Designing a minibinder against CheD

A loop methionine, with a phenylalanine beside it, marks this site on the probable chemoreceptor glutamine deamidase CheD from Fusobacteriota. The binder is a helical protein of 64 residues. Every structure and binding outcome here is computed, and none is measured.

Target sequence: MTDTIKVGMADYKVGENPSKIITLGLGSCVGITIYDKGKKIGGMAHIMLPKNTNPEKRSLKFADVAIEEMIEELLKKGSRLSGLEAKIAGGSQMFAFSSSDEKKSIGYRNAVAVKQILKELKINLIAEDTGGKFGRTIELDLSTGELKIKTIGHGEKYI

Starting binder: MPHMTKKEYKEMSKLTKYYEQNVDALERLSEKEMDEYMKKLNIFLEYLLWRQEEEEKKRKEKKQ

Backbone model:
Amino acid sequence: MTDTIKVGMADYKVGENPSKIITLGLGSCVGITIYDKGKKIGGMAHIMLPKNTNPEKRSLKFADVAIEEMIEELLKKGSRLSGLEAKIAGGSQMFAFSSSDEKKSIGYRNAVAVKQILKELKINLIAEDTGGKFGRTIELDLSTGELKIKTIGHGEKYI
Amino acid sequence: MPHMTKKEYKEMSKLTKYYEQNVDALERLSEKEMDEYMKKLNIFLEYLLWRQEEEEKKRKEKKQ
């Protein structure tokens, strides 16, 4: 039976083949998928902010917290770090009113933080679709590991 | 310092918490409403990140 697991903002979900995992509303937020193609299990996180700097206020809105917890759940399901592959999308510059420097934008900083965290954890980032100025919806197919990306006004692509 | 009034902060704090808890409500937004929401959210998150950085600076100053 195929179902679609929905991930809200500041949350993550883990699932297994043949499920799909979807998240919407990726403006400056970043969607992170981590997939074990051997076991066909994986997860998706929808983060809003880079790293948490206050250990007393941990929240899934932060990239480091969400990635760490999602990985821990996958390890408990039998995955090994060396078998995990990551893909990311989002981190766009959503300016209606006040934008001047793309590299200082929260979208850019989220994407950079996510990549840095994955590198520190030695998780192989194999694809990304970050930046730009348009929102995204993403869907992970746990049967294949493919990530479908719908960019508002610009159609679909797969990574 | 990102510009955000106290009223705007309270409104966005409640709205983001609502969408964190209600994915179906987020799904019901039109493309236009979603775009407007994402732009407001961007401003809010820039403010939150700025605040976190300022609080971190103060904590480091107190430890020295």

All mutations are in the binder. Each variant is made from and compared with the reference, the best design so far.

Q: Does the variant with lysine 39 to tyrosine and leucine 48 to phenylalanine hold onto the target as well as before?

A: No, it is predicted to hold on less well. In the binder's third helix, Lys39 lies against target Met94 and Phe95, while Leu48 grazes target Leu49. The variant cannot be placed reliably, so contacts do not explain the loss.

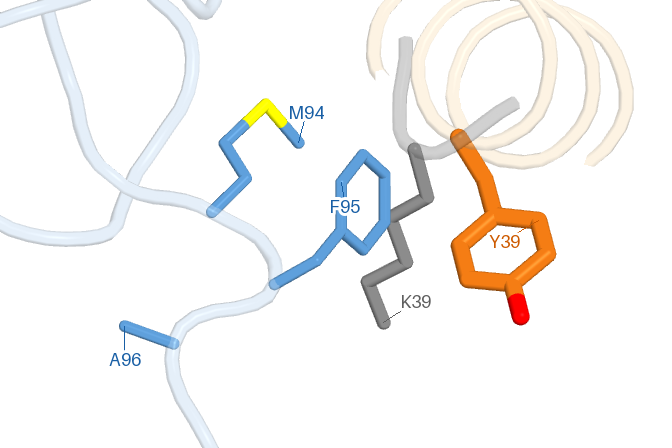
Lysine 39 (gray) to tyrosine (orange), with target Met94, Phe95 and Ala96 in blue. These views use one predicted model apiece and draw its polar contacts as dashes; the text counts only contacts that most of the models share.

Q: Do leucine 41 to isoleucine and glutamate 56 to alanine render the binder less effective?

A: Yes, predicted binding is weaker. Binder Leu41 originally brushes target Met9, Cys29 and Met48, and Glu56 rests on target Thr53. One mutation moves a branch toward the backbone and the other removes a charge, but without a dependable pose their effects are unclear.

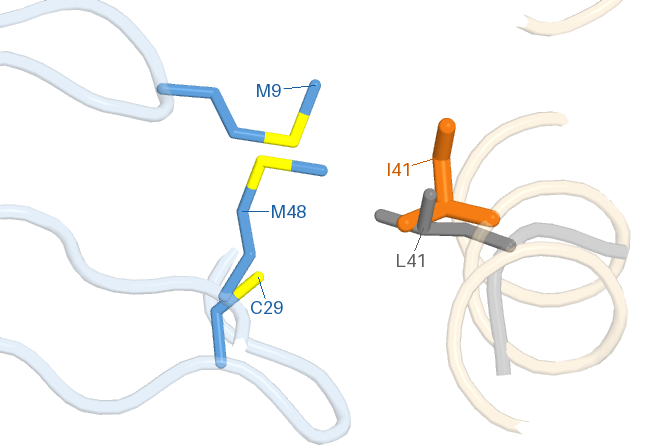
Leucine 41 to isoleucine, near target Met9, Cys29 and Met48.

Q: Would you expect glutamate 56 to phenylalanine to loosen the binder's hold?

A: Yes, the modelled hold loosens. An aromatic ring may suit the polar surroundings of target Thr53 less well than glutamate, although its contacts are uncertain.

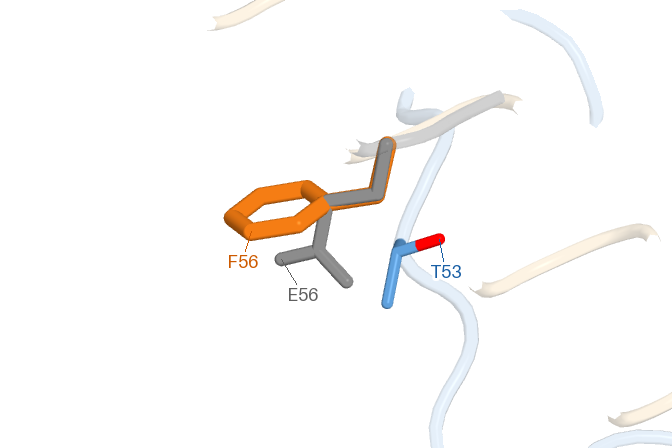
Glutamate 56 to phenylalanine, overlaid on the reference pose beside target Thr53.

Q: Do methionine 38 to alanine and glutamate 56 to leucine weaken or strengthen the association?

A: They weaken the predicted association. Binder Met38 covers target Gly25, Gly27, Met94 and Gly135, a surface alanine is probably too small to fill. However, the residue facing target Thr53 also changes, and no trustworthy pose emerges.

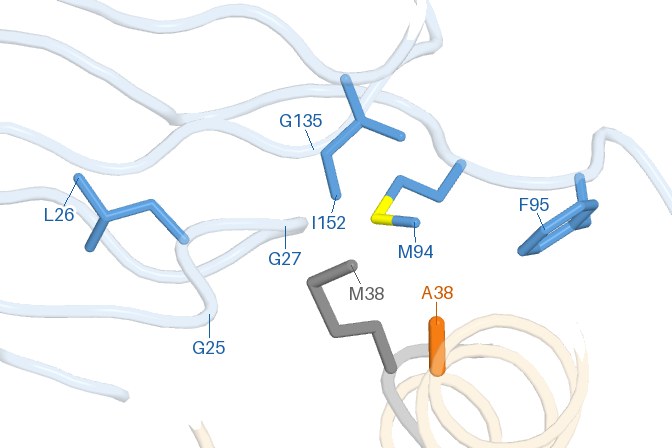
Methionine 38 to alanine, among target Gly25, Gly27, Met94 and Gly135.

Q: What is the verdict on asparagine 42 to valine: tighter, looser or the same?

A: About the same, by prediction. Binder Asn42 touches target Met94, and valine touches Phe95 as well. A compact nonpolar side chain seems tolerated here, but it is not kept.

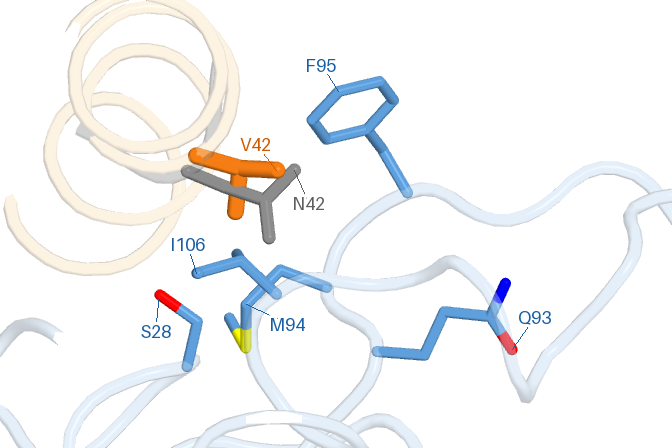
Asparagine 42 to valine, near target Ser28, Met94 and Phe95.

Q: With leucine 41 to phenylalanine and glutamine 52 to methionine, does the binder hold on as well as before?

A: No, its computed hold is weaker. Binder Gln52 hydrogen bonds to the backbone of target Lys51 and lies against Thr53 and Phe62. Methionine is poorly suited to that bond, and a ring at binder position 41 might crowd the site, but the variant's placement is too uncertain to tell.

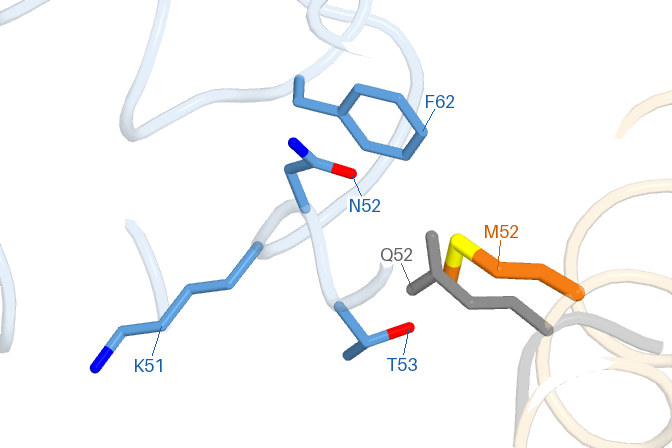
Glutamine 52 to methionine, beside target Lys51, Thr53 and Phe62.

Q: Does glutamine 52 to glutamate render the binder less effective?

A: No, it is predicted to bind far more effectively. Binder Glu52 trades the bond to target Lys51 for hydrogen bonds to the backbone and side chain of Thr53, while staying against Phe62. Its carboxylate, with two accepting oxygens, probably matches this loop's donors better. Binder Arg59 also gains a bond to target Thr53, and binder Glu46 reaches target Phe95. This variant becomes the reference.

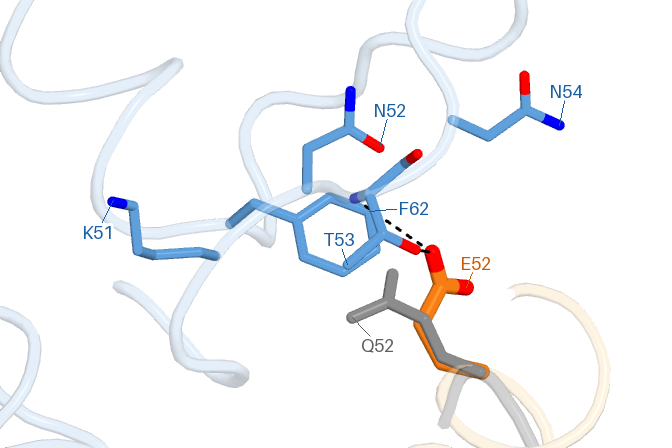
Glutamine 52 to glutamate, beside target Lys51, Thr53 and Phe62.

Q: Would you expect leucine 26 to phenylalanine and methionine 38 to leucine to loosen the hold?

A: Yes, the predicted hold loosens greatly. In the binder's second helix, Leu26 only skims target Leu24, whereas phenylalanine presses on Met9, Leu24 and Gly25. Binder residue 38 loses target Gly135, and binder Glu20 loses target Ala10. The ring may nudge the binder out of place, though neither mutation is tested alone.

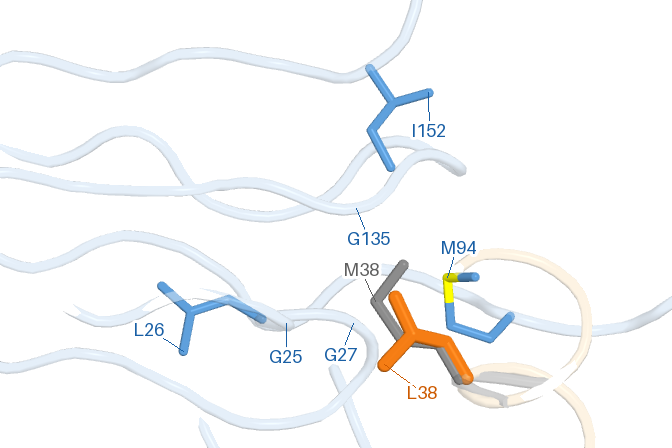
Methionine 38 to leucine, among target Gly25, Gly27, Met94 and Gly135.

Q: Do threonine 16 to valine and asparagine 42 to glutamine weaken or strengthen the association?

A: They sharply weaken the modelled association. Binder residue 16 makes only glancing contact either way. In this reference, binder Asn42 hydrogen bonds to target Ser28, whereas glutamine bonds to the backbone of Met94 and Phe95. Binder Glu52 loses its bond to the target Thr53 backbone, and binder Glu46 leaves target Phe95.

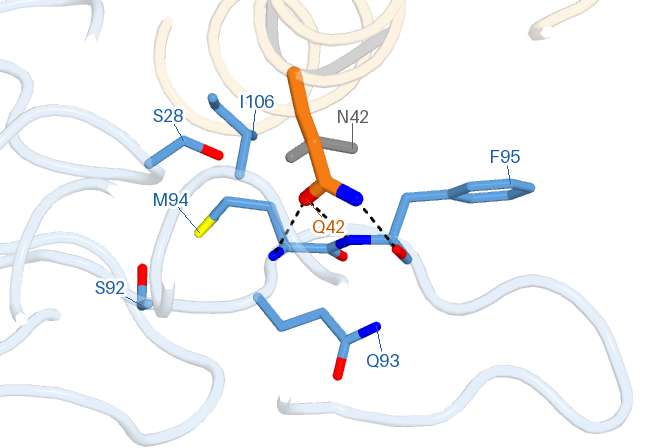
Asparagine 42 to glutamine, near target Ser28, Met94 and Phe95.

Q: What is the verdict on asparagine 42 to glutamine alone: tighter, looser or the same?

A: Much looser in the prediction, so this mutation is enough to account for the previous result. The bond to target Ser28 again gives way to backbone bonds at Met94 and Phe95, and binder Glu46 again leaves that phenylalanine. Since valine is tolerated in the starting design without a Ser28 bond, glutamine's extra length is the likelier problem.

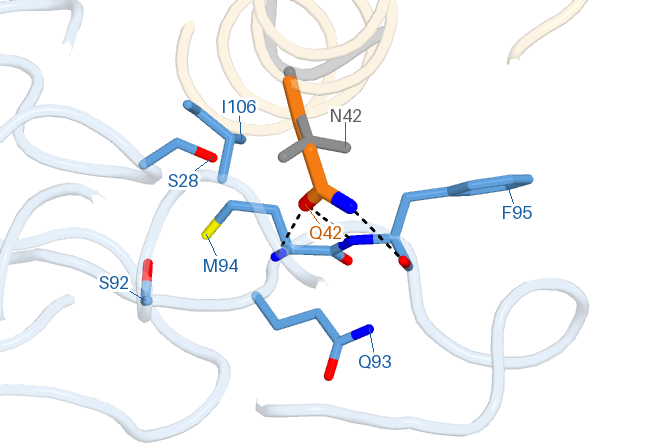
Asparagine 42 to glutamine, with target Ser28, Gln93, Met94 and Phe95.

Q: Does the variant with glutamate 31 to lysine and glutamate 56 to tyrosine hold on as well as before?

A: No, it is expected to hold on far less well. Binder Lys31 makes fuller contact with target Ile152, and Tyr56 stays on target Thr53. Despite gains at target Phe95 and Leu49, binder Lys39 and Asn42 leave target Met94, and binder Met38 leaves target Gly27. That central packing may matter more than the additions.

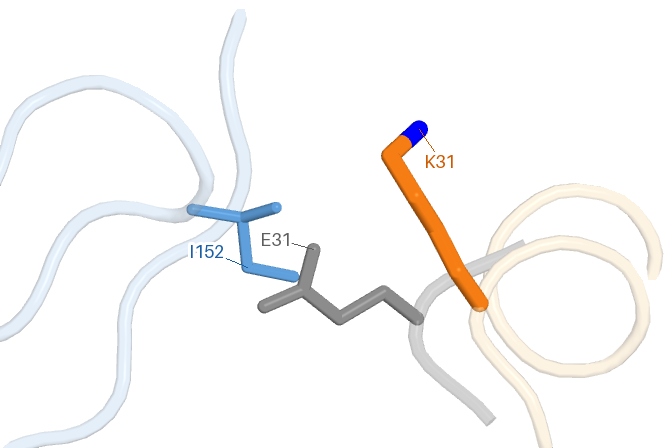
Glutamate 31 to lysine, beside target Ile152.

Q: Do valine 23 to leucine and methionine 38 to leucine render the binder less effective?

A: No, predicted binding improves, and both enter the reference. The longer binder Leu23 keeps target Lys6 and reaches Gly8, while binder Leu38 retains target Gly25, Gly27 and Met94. Other contacts shift, with binder Met34 gaining target Ile152 and binder Leu41 replacing Tyr37 against target Met9. Neither mutation earns sole credit, but the earlier loss with Leu38 now points toward its partner, Phe26.

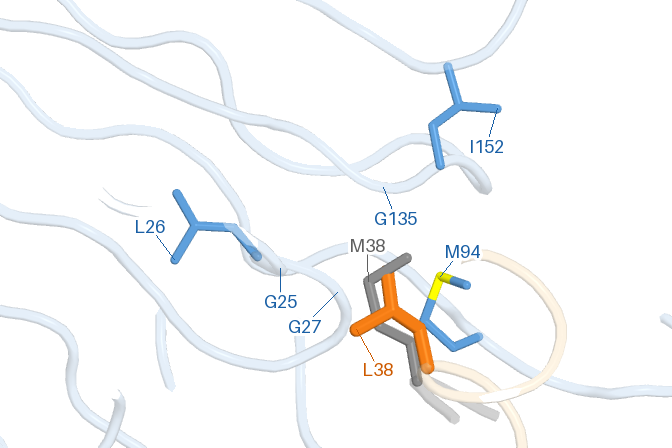
Methionine 38 to leucine, with target Gly25, Gly27, Met94 and Ile152.

Q: Would you expect glutamate 27 to proline and glutamate 46 to aspartate to loosen the hold?

A: Yes, the computed hold is much looser. Binder Pro27 loses glutamate's salt bridge to target Lys6 and may distort the second helix, where Leu23 slips off target Gly8. The shorter binder Asp46 scarcely reaches target Ile106. Either mutation could contribute.

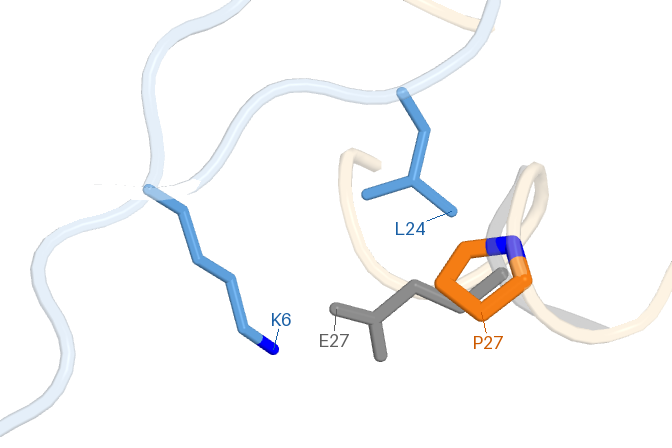
Glutamate 27 to proline, near target Lys6 and Leu24.

Q: Does threonine 16 to valine alone weaken or strengthen the association?

A: It is predicted to do neither appreciably. These similarly shaped side chains in the binder's first helix both rest on target Met9, suggesting that the hydroxyl matters little. The reference is unchanged.

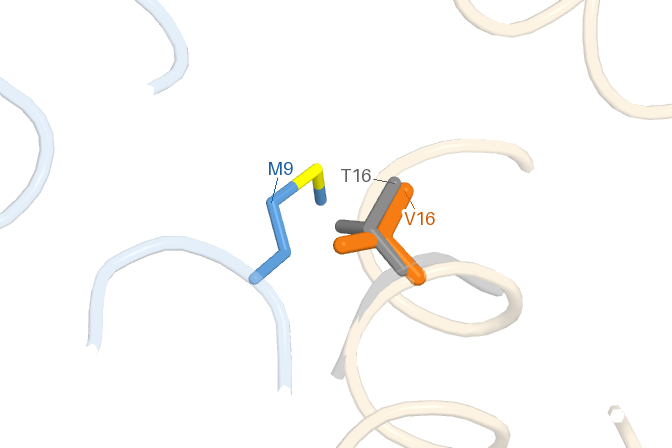
Threonine 16 to valine, beside target Met9.

Q: What is the verdict on leucine 48 to glycine with arginine 59 to glutamate: tighter, looser or the same?

A: Far looser, as modelled. Binder Leu48 sits on target Leu49, and binder Arg59 hydrogen bonds to target Thr53. Glycine removes packing and tends to destabilize helices, while glutamate cannot donate arginine's bonds. Both explanations are tentative because the variant has no reliable pose.

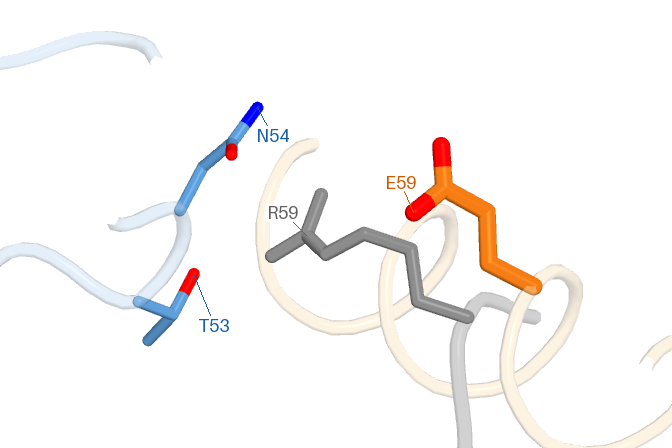
Arginine 59 to glutamate, overlaid on the reference pose near target Thr53 and Asn54.

Q: With threonine 16 to valine and aspartate 35 to methionine, does the binder hold on as well as before?

A: Yes, and the predicted hold is even better. Binder Asp35 hardly meets target Met94 and Ile152, whereas methionine settles against both and Phe134. Binder Val16 stays on target Met9 and is about neutral alone, so the gain probably comes from giving this oily patch a flexible nonpolar partner. Both mutations are carried forward.

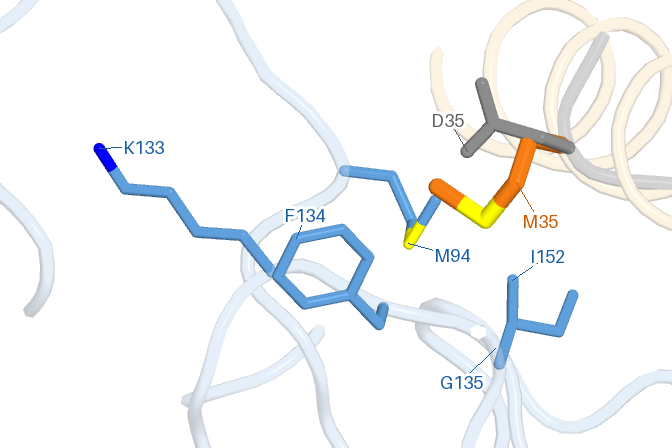
Aspartate 35 to methionine, among target Met94, Phe134 and Ile152.

Q: Do glutamate 53 to methionine and arginine 59 to histidine render the binder less effective?

A: Yes, computed binding is far weaker. Binder Met53 cannot keep the salt bridge to target Arg109, and the shorter His59 loses hold of target Thr53 and Asn54. Binder Met35 also leaves target Phe134. The polar losses are plausible causes, but their shares are unknown.

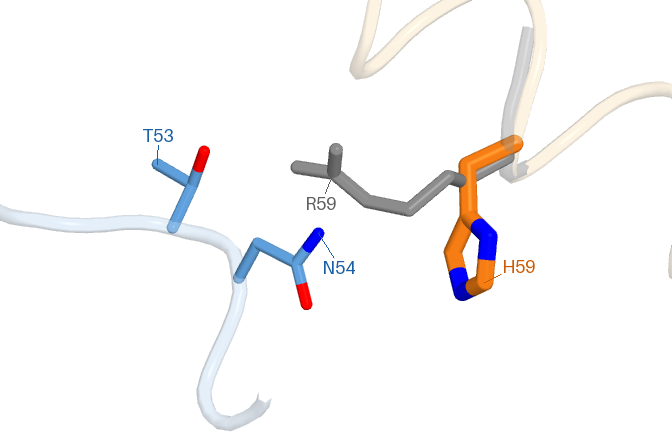
Arginine 59 to histidine, near target Thr53 and Asn54.

Q: Would you expect glutamate 27 to leucine and leucine 38 to glutamine to loosen the hold?

A: Yes, a large loosening is predicted. Binder Leu27 keeps target Leu24 but forfeits the salt bridge to Lys6. Binder Gln38 adds hydrogen bonds to the backbone of target Gly25 and Gly27, yet binder Met35 loses its whole patch. The new bonds apparently cannot repay those losses.

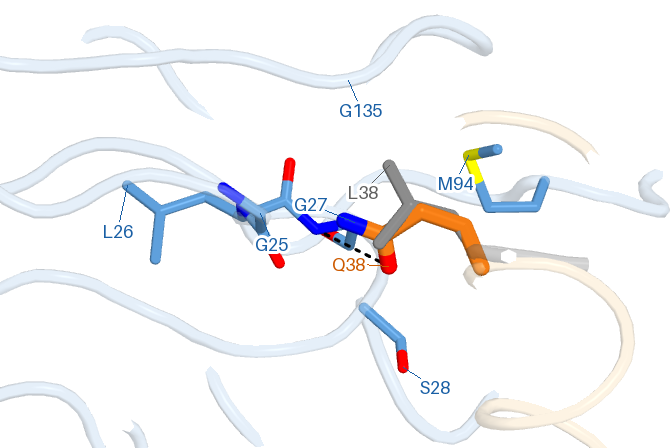
Leucine 38 to glutamine, among target Gly25, Gly27 and Met94.

Q: Do glutamate 52 to aspartate and arginine 59 to glutamate weaken or strengthen the association?

A: They greatly weaken the predicted association. Binder Asp52 keeps its charge but, one carbon shorter, only brushes target Thr53 and Phe62. Binder Glu59 finds no lasting contact. Both positions lose their hydrogen bonds to target Thr53, which probably explains the drop.

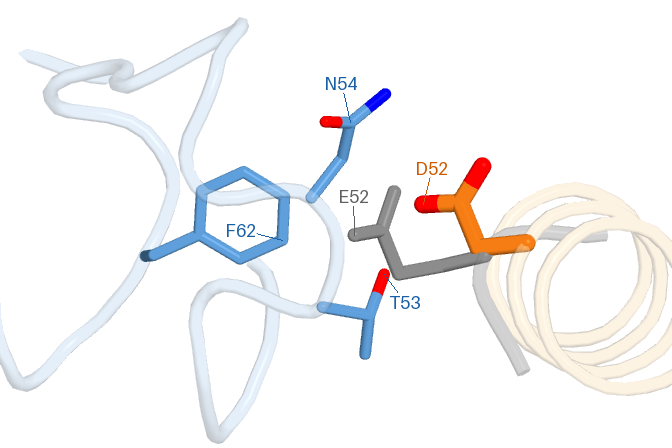
Glutamate 52 to aspartate, near target Thr53, Asn54 and Phe62.

The best design overall carries threonine 16 to valine, valine 23 to leucine, aspartate 35 to methionine, methionine 38 to leucine and glutamine 52 to glutamate. Its interface is confidently modelled, and it is predicted to bind far better than the starting design.

Final binder: MPHMTKKEYKEMSKLVKYYEQNLDALERLSEKEMMEYLKKLNIFLEYLLWREEEEEKKRKEKKQ

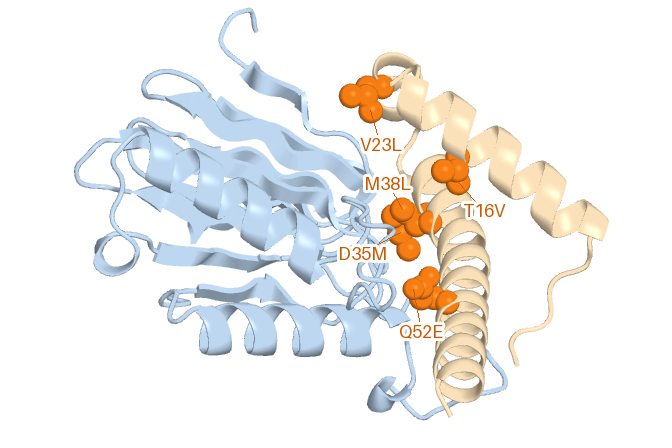
The final complex, with the target pale blue, the binder pale orange and mutated side chains as orange spheres.

Q: What does this target want from a binder?

A: The predictions favor a long helix with a nonpolar center, flanked by polar anchors. Binder Met35 covers target Met94, Phe134 and Ile152, while leucine or methionine at binder position 38 lies over target Gly25 and Gly27. Binder Leu23, Leu45 and Leu49 extend the packing, and position 42 suits a compact residue such as asparagine.

The favored anchors are binder Glu52 and Arg59, hydrogen bonded to target Thr53, with the clearest evidence for Glu52. Salt bridges join binder Asp24 and Glu27 to target Lys6, and binder Glu53 to target Arg109, though none is tested alone.

The predictions argue against glutamine at binder position 42 and phenylalanine at 56. Less directly, paired mutations warn against a ring at 26, a tiny or polar residue at 38, proline or glycine within the helices, and anchors that are shortened or stripped of their charge. An added contact is a poor guide when it displaces existing ones.